The target was a PadR family transcriptional regulator from Bacillus manliponensis, or possibly one domain of it. Its binding site lay mostly in loops, where acidic side chains were interspersed with aromatic and aliphatic ones.

Target sequence: MRINQNQKQFQLEVVGYQYPYAEDKYDRNWLRVKVHVVEGEKKYETVDPFLLAEDISHMIEWFQVLPNPTYTELDFIEPNLCFAYVGEKGGLFEIDIQLTLEITPPWATNDTHVMKFFITEIEREEIVRSLHRQGEKFPERTE

The starting binder was a 113-residue nanobody (VHH): DVQLVESGGGLVQPGGSLRLSCAASESILRIYSMAWYRQGPGEQRELVAVISRTGRSLYADSVKGRFTISRDNAKNMVYLLMSNLRPEDTAVYYCNRARGRPWGQGTQVTVSS

Computed backbone of the complex, before any changes:
């Protein structure tokens, strides 16, 4: 998924399974996730196994139901990433993307780095479509 | 499922030290960020410290400089070294994944007042 607004960009892309040959239920669904962040002239990219394959479905569901999410914050099993729905303003959805630990940009001054975006309905739908493609490429492995 | 067993709690005087231990039933700690939580009498559970998968640490402001979280993945252990303890540190301490429900009964820390 990608959100690009002026000189601010957040990109999340699944690039593989962390343990592609694992059959253990604890290991087999960890994803290698690339995070790319741009804020003005500053750019940061990292790859880290902080999402499960099932978390892609949780992200799809959460974005799909904006502006009426079941929970205003979408958390994952690892604390690295959180999405927060702040509210609707002028037909735009105000979203905070919270980054911690391994995916924190090096210019961050707080333990939790917050990126704020105002996304359109069209951008929300594009995020959902992108997450669907990624979930199809790296499905939850149940066997 | 993973079972986590906390130990090392007890009664200690203000200014004292304790080391809490957390043992996991399975060798899976390497794939999780781990945390210590605490819950005082009549209080909500609060995060005390986090240690990430790569050994980065975060601390609640109330314990910074006094507490140290660590992990030993080979021994499947997480530790919390508590120094310069205060009465307000009195709580049941729980070891858990950084975001998850507690699986253990916790270990009681009482700082006499």
């Amino acid at each position: 998924m990608r959100i690009n607004q002026n000189q601010k960009q957040f990109q999340l892309e699944v690039v593989g399974y962390q343990y592609p040959y694992a059959e253990d239920k604890y290991d087999r669904n960890w994803l290698r996730v690339k995070v790319h962040v741009v804020e003005g002239e500053k750019k940061y990219e990292t790859v880290d196994p902080f999402l499960l394959a099932e978390d892609i479905s949780h992200m799809i569901e959460w974005f799909q139901v904006l502006p009426n999410p079941t929970y205003t914050e979408l958390d994952f099993i690892e604390p690295n990433l959180c999405f927060a729905y702040v509210g609707e303003k002028g037909g735009l959805f105000e979203i905070d993307i919270q980054l911690t630990l391994e995916i924190t940009p090096p210019w961050a001054t707080n333990d939790t780095h917050v990126m704020k975006f105002f996304i359109t309905e069209i951008e929300r739908e594009e995020i959902v479509r992108s997450l669907h493609r990624q979930g199809e490429k790296f499905p939850e492995r149940t066997e | 499922d993973v079972q986590l067993v906390e130990s090392g709690g007890g009664l200690v005087q203000p200014g004292g030290s304790l080391r809490l231990s957390c043992a996991a039933s399975e060798s899976i700690l390497r794939i999780y960020s781990m945390a210590w939580y605490r819950q005082g009498p009549g209080e909500q559970r609060e995060l005390v410290a986090v240690i990430s998968r790569t050994g980065r640490s975060l601390y609640a402001d109330s314990v910074k400089g006094r507490f140290t979280i660590s992990r030993d993945n080979a021994k499947n252990m997480v530790y919390l070294l508590m120094s310069n303890l205060r009465p307000e540190d009195t709580a049941v301490y729980y070891c858990n994944r950084a975001r998850g429900r507690p699986w253990g009964q916790g270990t009681q820390v009482t700082v006499s007042s």

All structures and binding effects described here were computed, and none was measured. Residues are numbered sequentially along each chain, not by an antibody scheme. In the starting model, all three of the binder's variable loops, CDR1, CDR2 and CDR3, reached the target. Each round applied edits to the running best and compared the variant with it.

Round 1 made R30→P/S33→I in CDR1. R30 had formed a salt bridge with target D27, while S33 had hydrogen-bonded to target E78 through both backbone and side chain and rested against target P79. With these edits, the binder was predicted to end up binding far worse. No reliable bound arrangement emerged. Proline removes the charge and restricts the backbone, and isoleucine replaces a hydroxyl with bulk, so either edit could have been responsible.

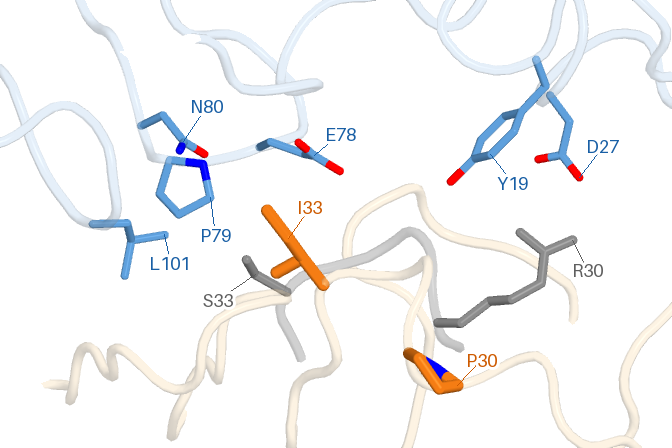
R30→P/S33→I near target D27, E78 and P79, with old side chains in gray, new ones in orange and target residues in blue. Throughout, dashed lines are the polar contacts of just the one model drawn; a bond that most other predictions lack is treated as absent in the text.

Round 2 combined I31→V/R56→I. In CDR1, I31 had lain against target Y19, Y26 and W30; in CDR2, R56 had contacted target L101 and hydrogen-bonded to its backbone. Per the model, the pair probably boosted affinity, and the variant became the running best. V31 kept the contact with target Y19, and I56 lay against target L101 and E102. A compact hydrophobic side chain may have suited the target's leucine better than a flexible arginine, although this round did not separate the edits.

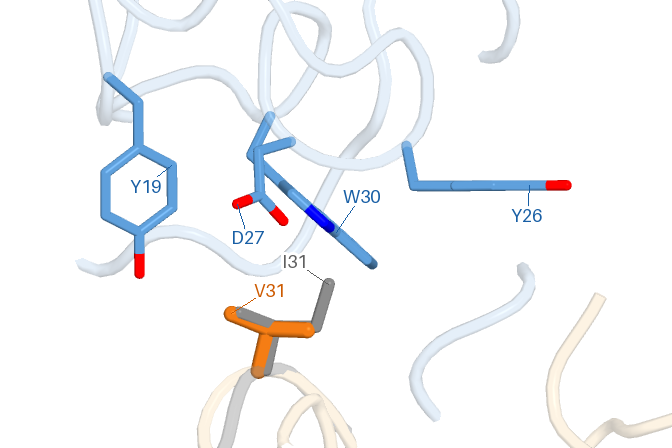
I31→V beside target Y19, Y26, D27 and W30.

Round 3 introduced L58→P in CDR2, where leucine had touched target L101 and D111. Predicted target engagement was greatly reduced relative to the running best. The variant could not be placed on the target with confidence. Proline probably gave up leucine's hydrophobic reach and may also have distorted the local backbone.

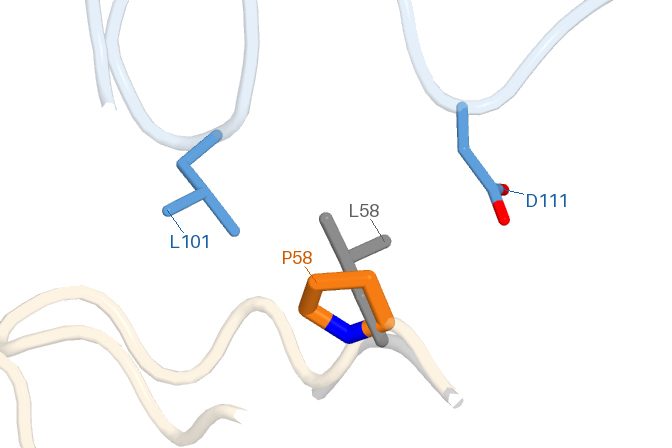
L58→P near target L101 and D111, with the variant laid onto the earlier design's pose.

Round 4 tested Y32→D/L58→W. Y32, in CDR1, had rested on target W30 and I77, and L58 on target L101 and D111. For modelled binding, the combination was very harmful, and it yielded no dependable complex. Aspartate would bring a negative charge to a hydrophobic patch near target E78, and tryptophan might crowd the space that leucine had filled; their shares of the loss were unknown.

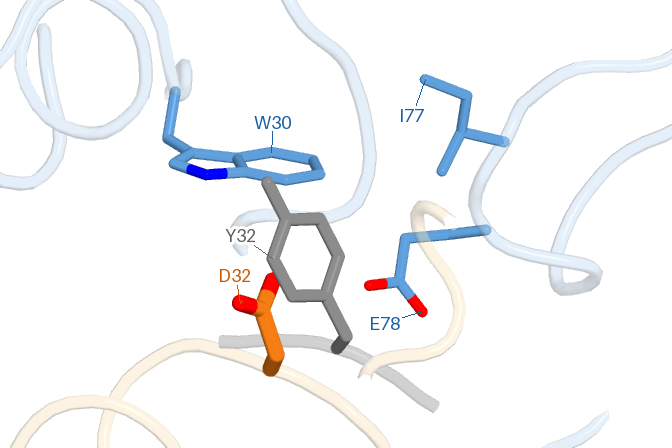
Y32→D beside target W30, I77 and E78.

Round 5 made S33→A/I56→Y. S33 had engaged target E78 and P79, and I56 had covered target L101 and E102. Relative to the running best, the pair was predicted to be strongly detrimental to binding. The binder's placement became uncertain. Alanine cannot offer serine's side-chain hydrogen bond, which was one plausible cause, but the larger ring at binder position 56 could also have contributed.

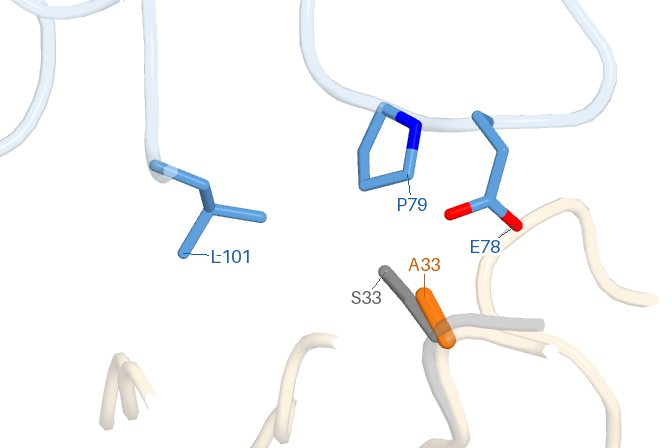
S33→A near target E78, P79 and L101, with the variant superimposed on the earlier design's pose.

Round 6 applied V50→F/T54→N in CDR2. V50 had only grazed target L101, whereas T54 had sat against target E102, hydrogen-bonding through backbone and side chain. Computed binding suffered severely, and no trustworthy set of new contacts was obtained. There may have been too little room for phenylalanine, or asparagine may have fitted the target's glutamate less well than threonine.

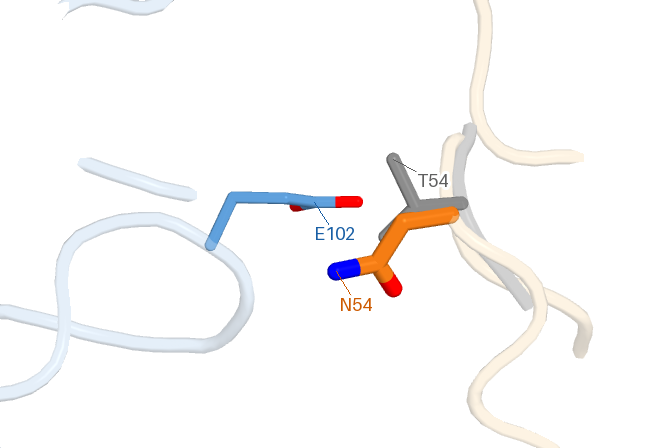
T54→N beside target E102.

Round 7 paired R53→Q/T54→N. R53, also in CDR2, had formed salt bridges with target D48, E78 and E102, a hydrogen bond to target N80 and a backbone hydrogen bond to target E102, the residue that T54 also held. As for this pair, the binder ended up binding worse in the prediction. Q53 only brushed target D48, P49 and E102, while N54 hydrogen-bonded to target D48 and E102 and still lay against the latter. Because asparagine stayed engaged, the missing positive charge in this acidic cluster seemed the likelier cause, though neither edit was isolated.

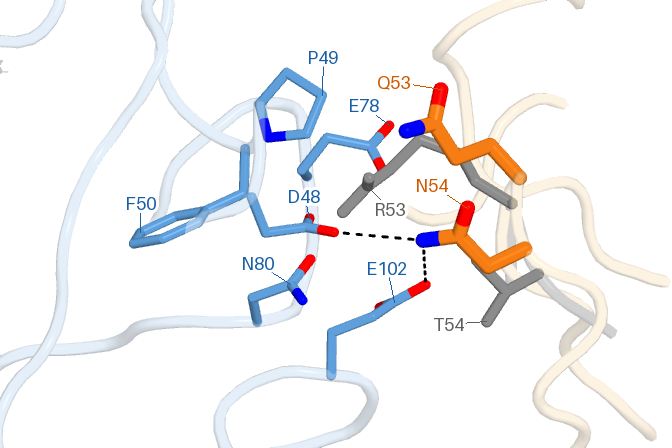
R53→Q/T54→N among target D48, P49, E78, N80 and E102.

Round 8 made R53→L alone, replacing the arginine that had bridged target D48, E78 and E102. According to the model, the edit probably lowered affinity by a large margin. No well-defined complex remained. Leucine can neither balance carboxylate charges nor hydrogen-bond through its side chain, which suggested that this cluster depended on a long, positively charged partner.

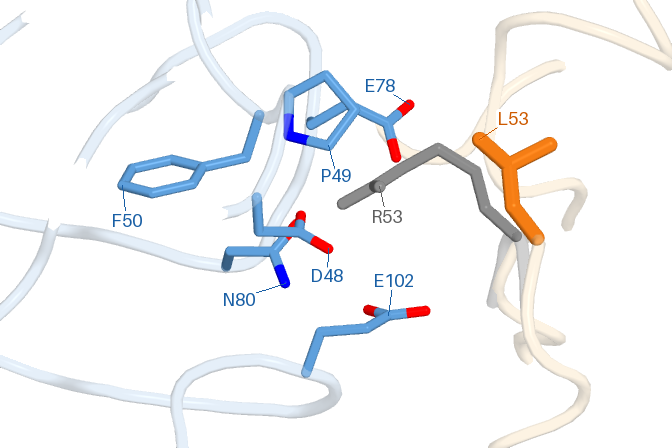
R53→L among target D48, E78, N80 and E102, with the variant laid onto the earlier design's pose.

Round 9 introduced S52→N/L58→N in CDR2. S52 had touched target L101 and hydrogen-bonded to target E102, and L58 had contacted target L101 and D111. Expected engagement of the target fell far below that of the running best. The binder adopted a different pose, in which neither asparagine held a consistent target contact. Both edits altered the surface facing target L101, so added bulk at one position or lost hydrophobicity at the other could have dislodged the loop.

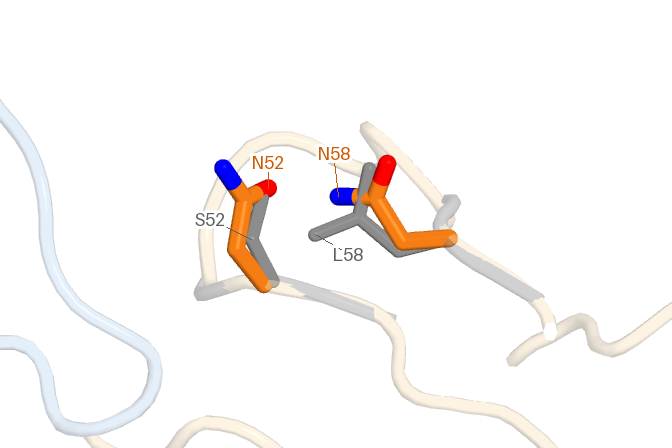
S52→N/L58→N, with the old binder laid onto the new pose and no target residue close enough to be drawn.

Round 10 tested L58→Y by itself, at the leucine adjoining target L101 and D111. For predicted binding, the edit was very harmful. Y58 reached target D111 but no longer L101, and binder R53 lost its salt bridge with target E102. The longer, rigid ring may have shifted CDR2 enough to disturb that neighbouring interaction. Together with the earlier variants here, this pointed to a need for leucine's particular size and shape.

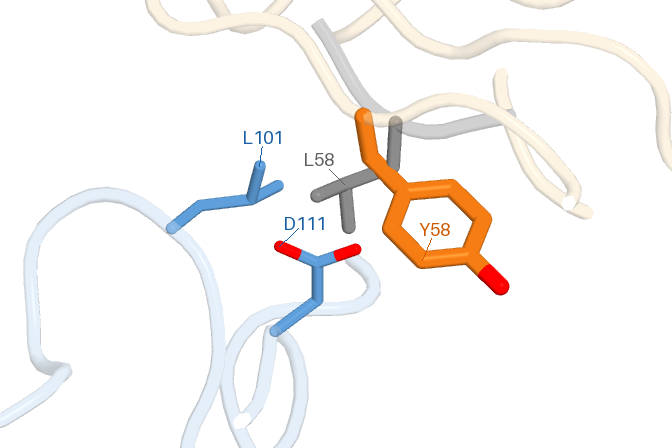
L58→Y beside target L101 and D111.

Round 11 combined V31→T/R53→P. V31 had rested on target Y19, and R53 had engaged target D48, E78, N80 and E102. The calculation made the pair likely to be highly detrimental to binding relative to the running best. It gave no credible bound position. Losing the arginine could have sufficed, as in round 8, so the effect of a polar threonine beside the target's aromatic rings remained unresolved.

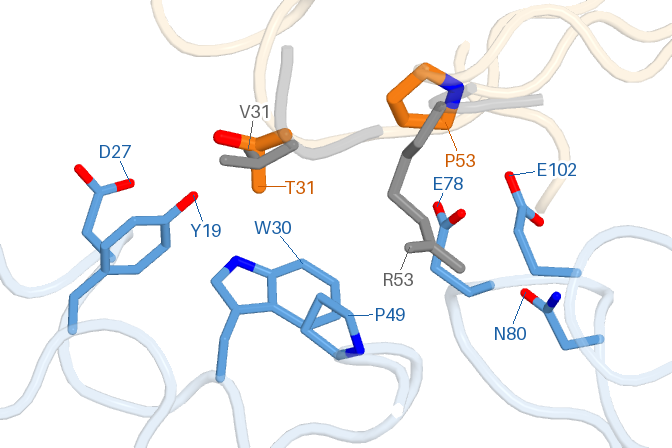
V31→T/R53→P near target Y19, W30, E78 and E102, with the variant superimposed on the earlier design's pose.

Round 12 made R97→L in CDR3, where arginine had leaned on target I77 without forming a salt bridge to the target. Predicted binding improved, and the edit joined I31→V/R56→I in the running best. L97 touched the same target isoleucine, so the contacts alone did not explain the gain. Plausibly, leucine supplied the nonpolar contact without the cost of partly burying a charged group.

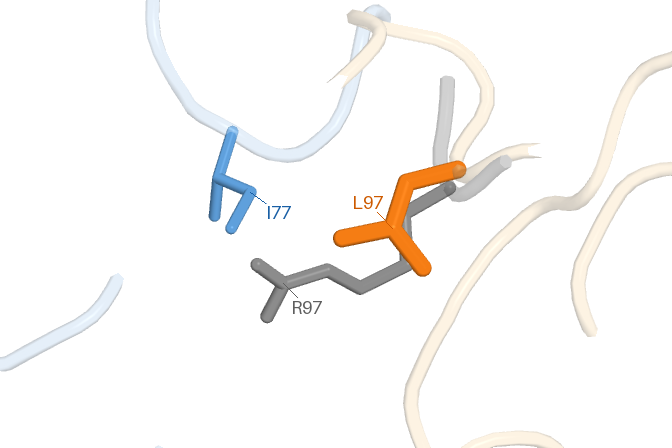
R97→L beside target I77.

Round 13 applied R30→K/Y32→W. R30 had paired with target D27, and Y32 had lain against target W30 and I77. With these edits, the modelled binder ended up binding far worse. K30 made no lasting target contact, W32 retained target W30 and I77 and added Y26, and binder S33 lost its contact with target P79. Lysine may have lacked arginine's reach, or tryptophan may have displaced the loop. Conserving charge and aromatic character was evidently not enough.

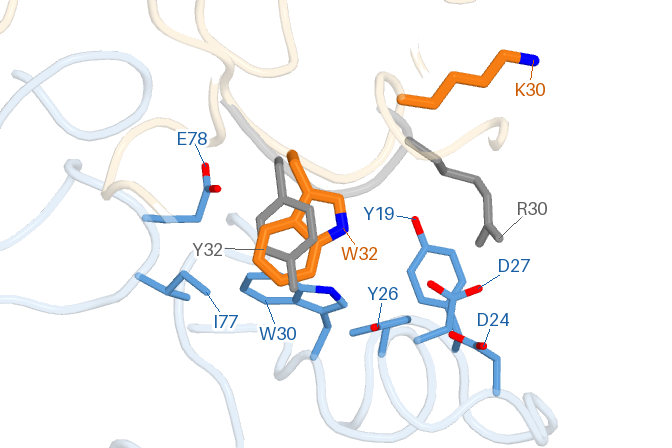
R30→K/Y32→W near target Y26, D27, W30 and I77.

Round 14 introduced I56→Y alone, at the isoleucine covering target L101 and E102. Per the model, the edit probably lowered affinity. Y56 touched the same target residues, leaving no obvious explanation in the contacts, although a branched aliphatic group may simply have fitted better. The loss was smaller than in round 5, which hinted that S33→A had added to the damage there, albeit on an earlier running best.

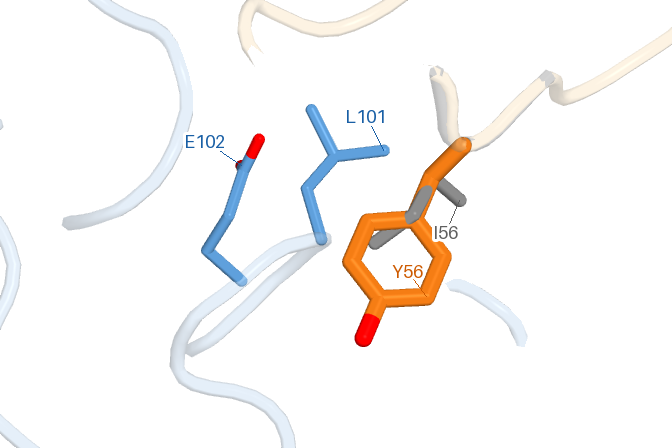
I56→Y beside target L101 and E102.

Round 15 tested S33→L/V50→Y. S33 had hydrogen-bonded to target E78 and touched target P79, while V50 had made only glancing contact with target L101. Computed target engagement was sharply reduced relative to the running best. The model did not settle on a bound arrangement. Both edits added bulk, and leucine also removed the hydroxyl, so crowding and a lost hydrogen bond were both possible causes.

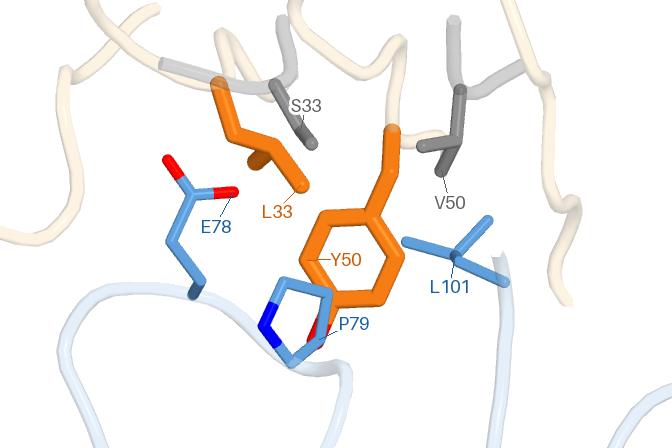
S33→L/V50→Y near target E78, P79 and L101.

Round 16 made V31→I/I56→R, restoring the starting residues at these positions. In the running best, V31 had contacted target Y19 and W30, and I56 target L101 and E102. For predicted binding, the reversal was harmful. I31 regained target Y26 and R56 regained its hydrogen bond to the backbone of target L101, but binder R53 lost its backbone hydrogen bond to target E102. The added contacts may thus have come at the expense of CDR2's fit. The result agreed with round 2, again without separating the edits.

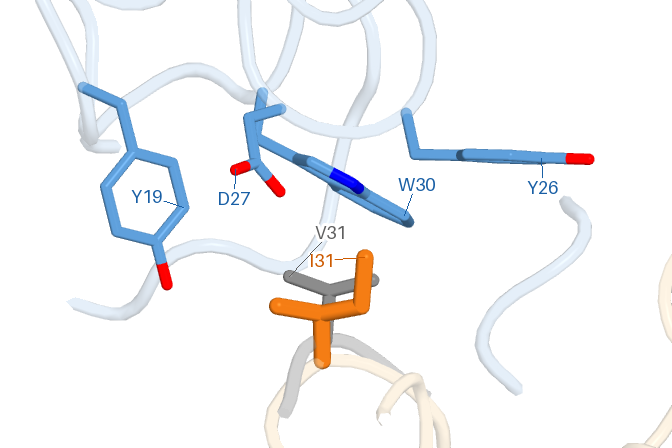
V31→I beside target Y19, Y26, D27 and W30.

The overall best design carried I31→V/R56→I/R97→L, from rounds 2 and 12. It was predicted to bind far better than the starting design, and its interface was modelled with confidence.

Final sequence: DVQLVESGGGLVQPGGSLRLSCAASESILRVYSMAWYRQGPGEQRELVAVISRTGISLYADSVKGRFTISRDNAKNMVYLLMSNLRPEDTAVYYCNLARGRPWGQGTQVTVSS

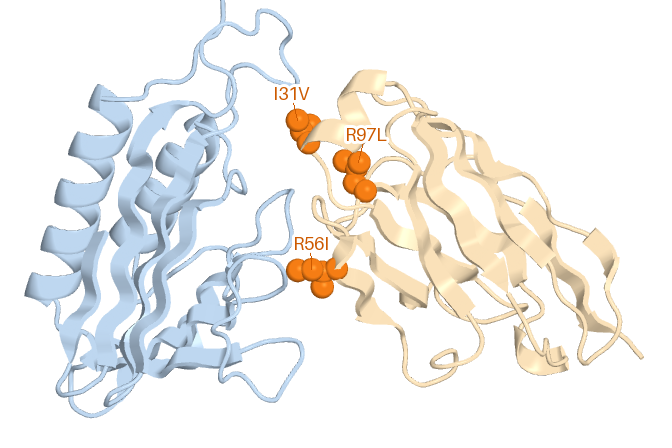
The whole final complex, with the target in pale blue, the binder in pale orange and the side chains that differ from the start as orange spheres.

Taken together, the predictions favored a binder with a polar centre flanked by modestly sized hydrophobic side chains. The clearest requirement at the centre was arginine at binder position 53, facing target D48, E78, N80 and E102. Small hydroxyl-bearing binder residues surrounded it, with S33 bonding to target E78, and S52 and T54 to target E102, although these were only ever edited in pairs. Binder R30 and R99 formed further salt bridges with target D27 and D75, respectively; R99 was never varied.

At the nonpolar patches, the predictions favored binder I56 and L58 against target L101, and binder L97 against target I77. Binder V31 and Y32 covered the aromatic patch around target Y19 and W30, with support from paired edits only. Arginine thus appeared useful where it met carboxylates, and aliphatic residues preferable where the partner was aliphatic. The predictions argued against removing the charge of R53, placing tyrosine at binder position 56 or 58, or placing proline at 58. Less directly, they also disfavored other prolines in CDR1 and CDR2, negative charge at binder position 32, and extra bulk at binder positions 32, 33, 50 and 52.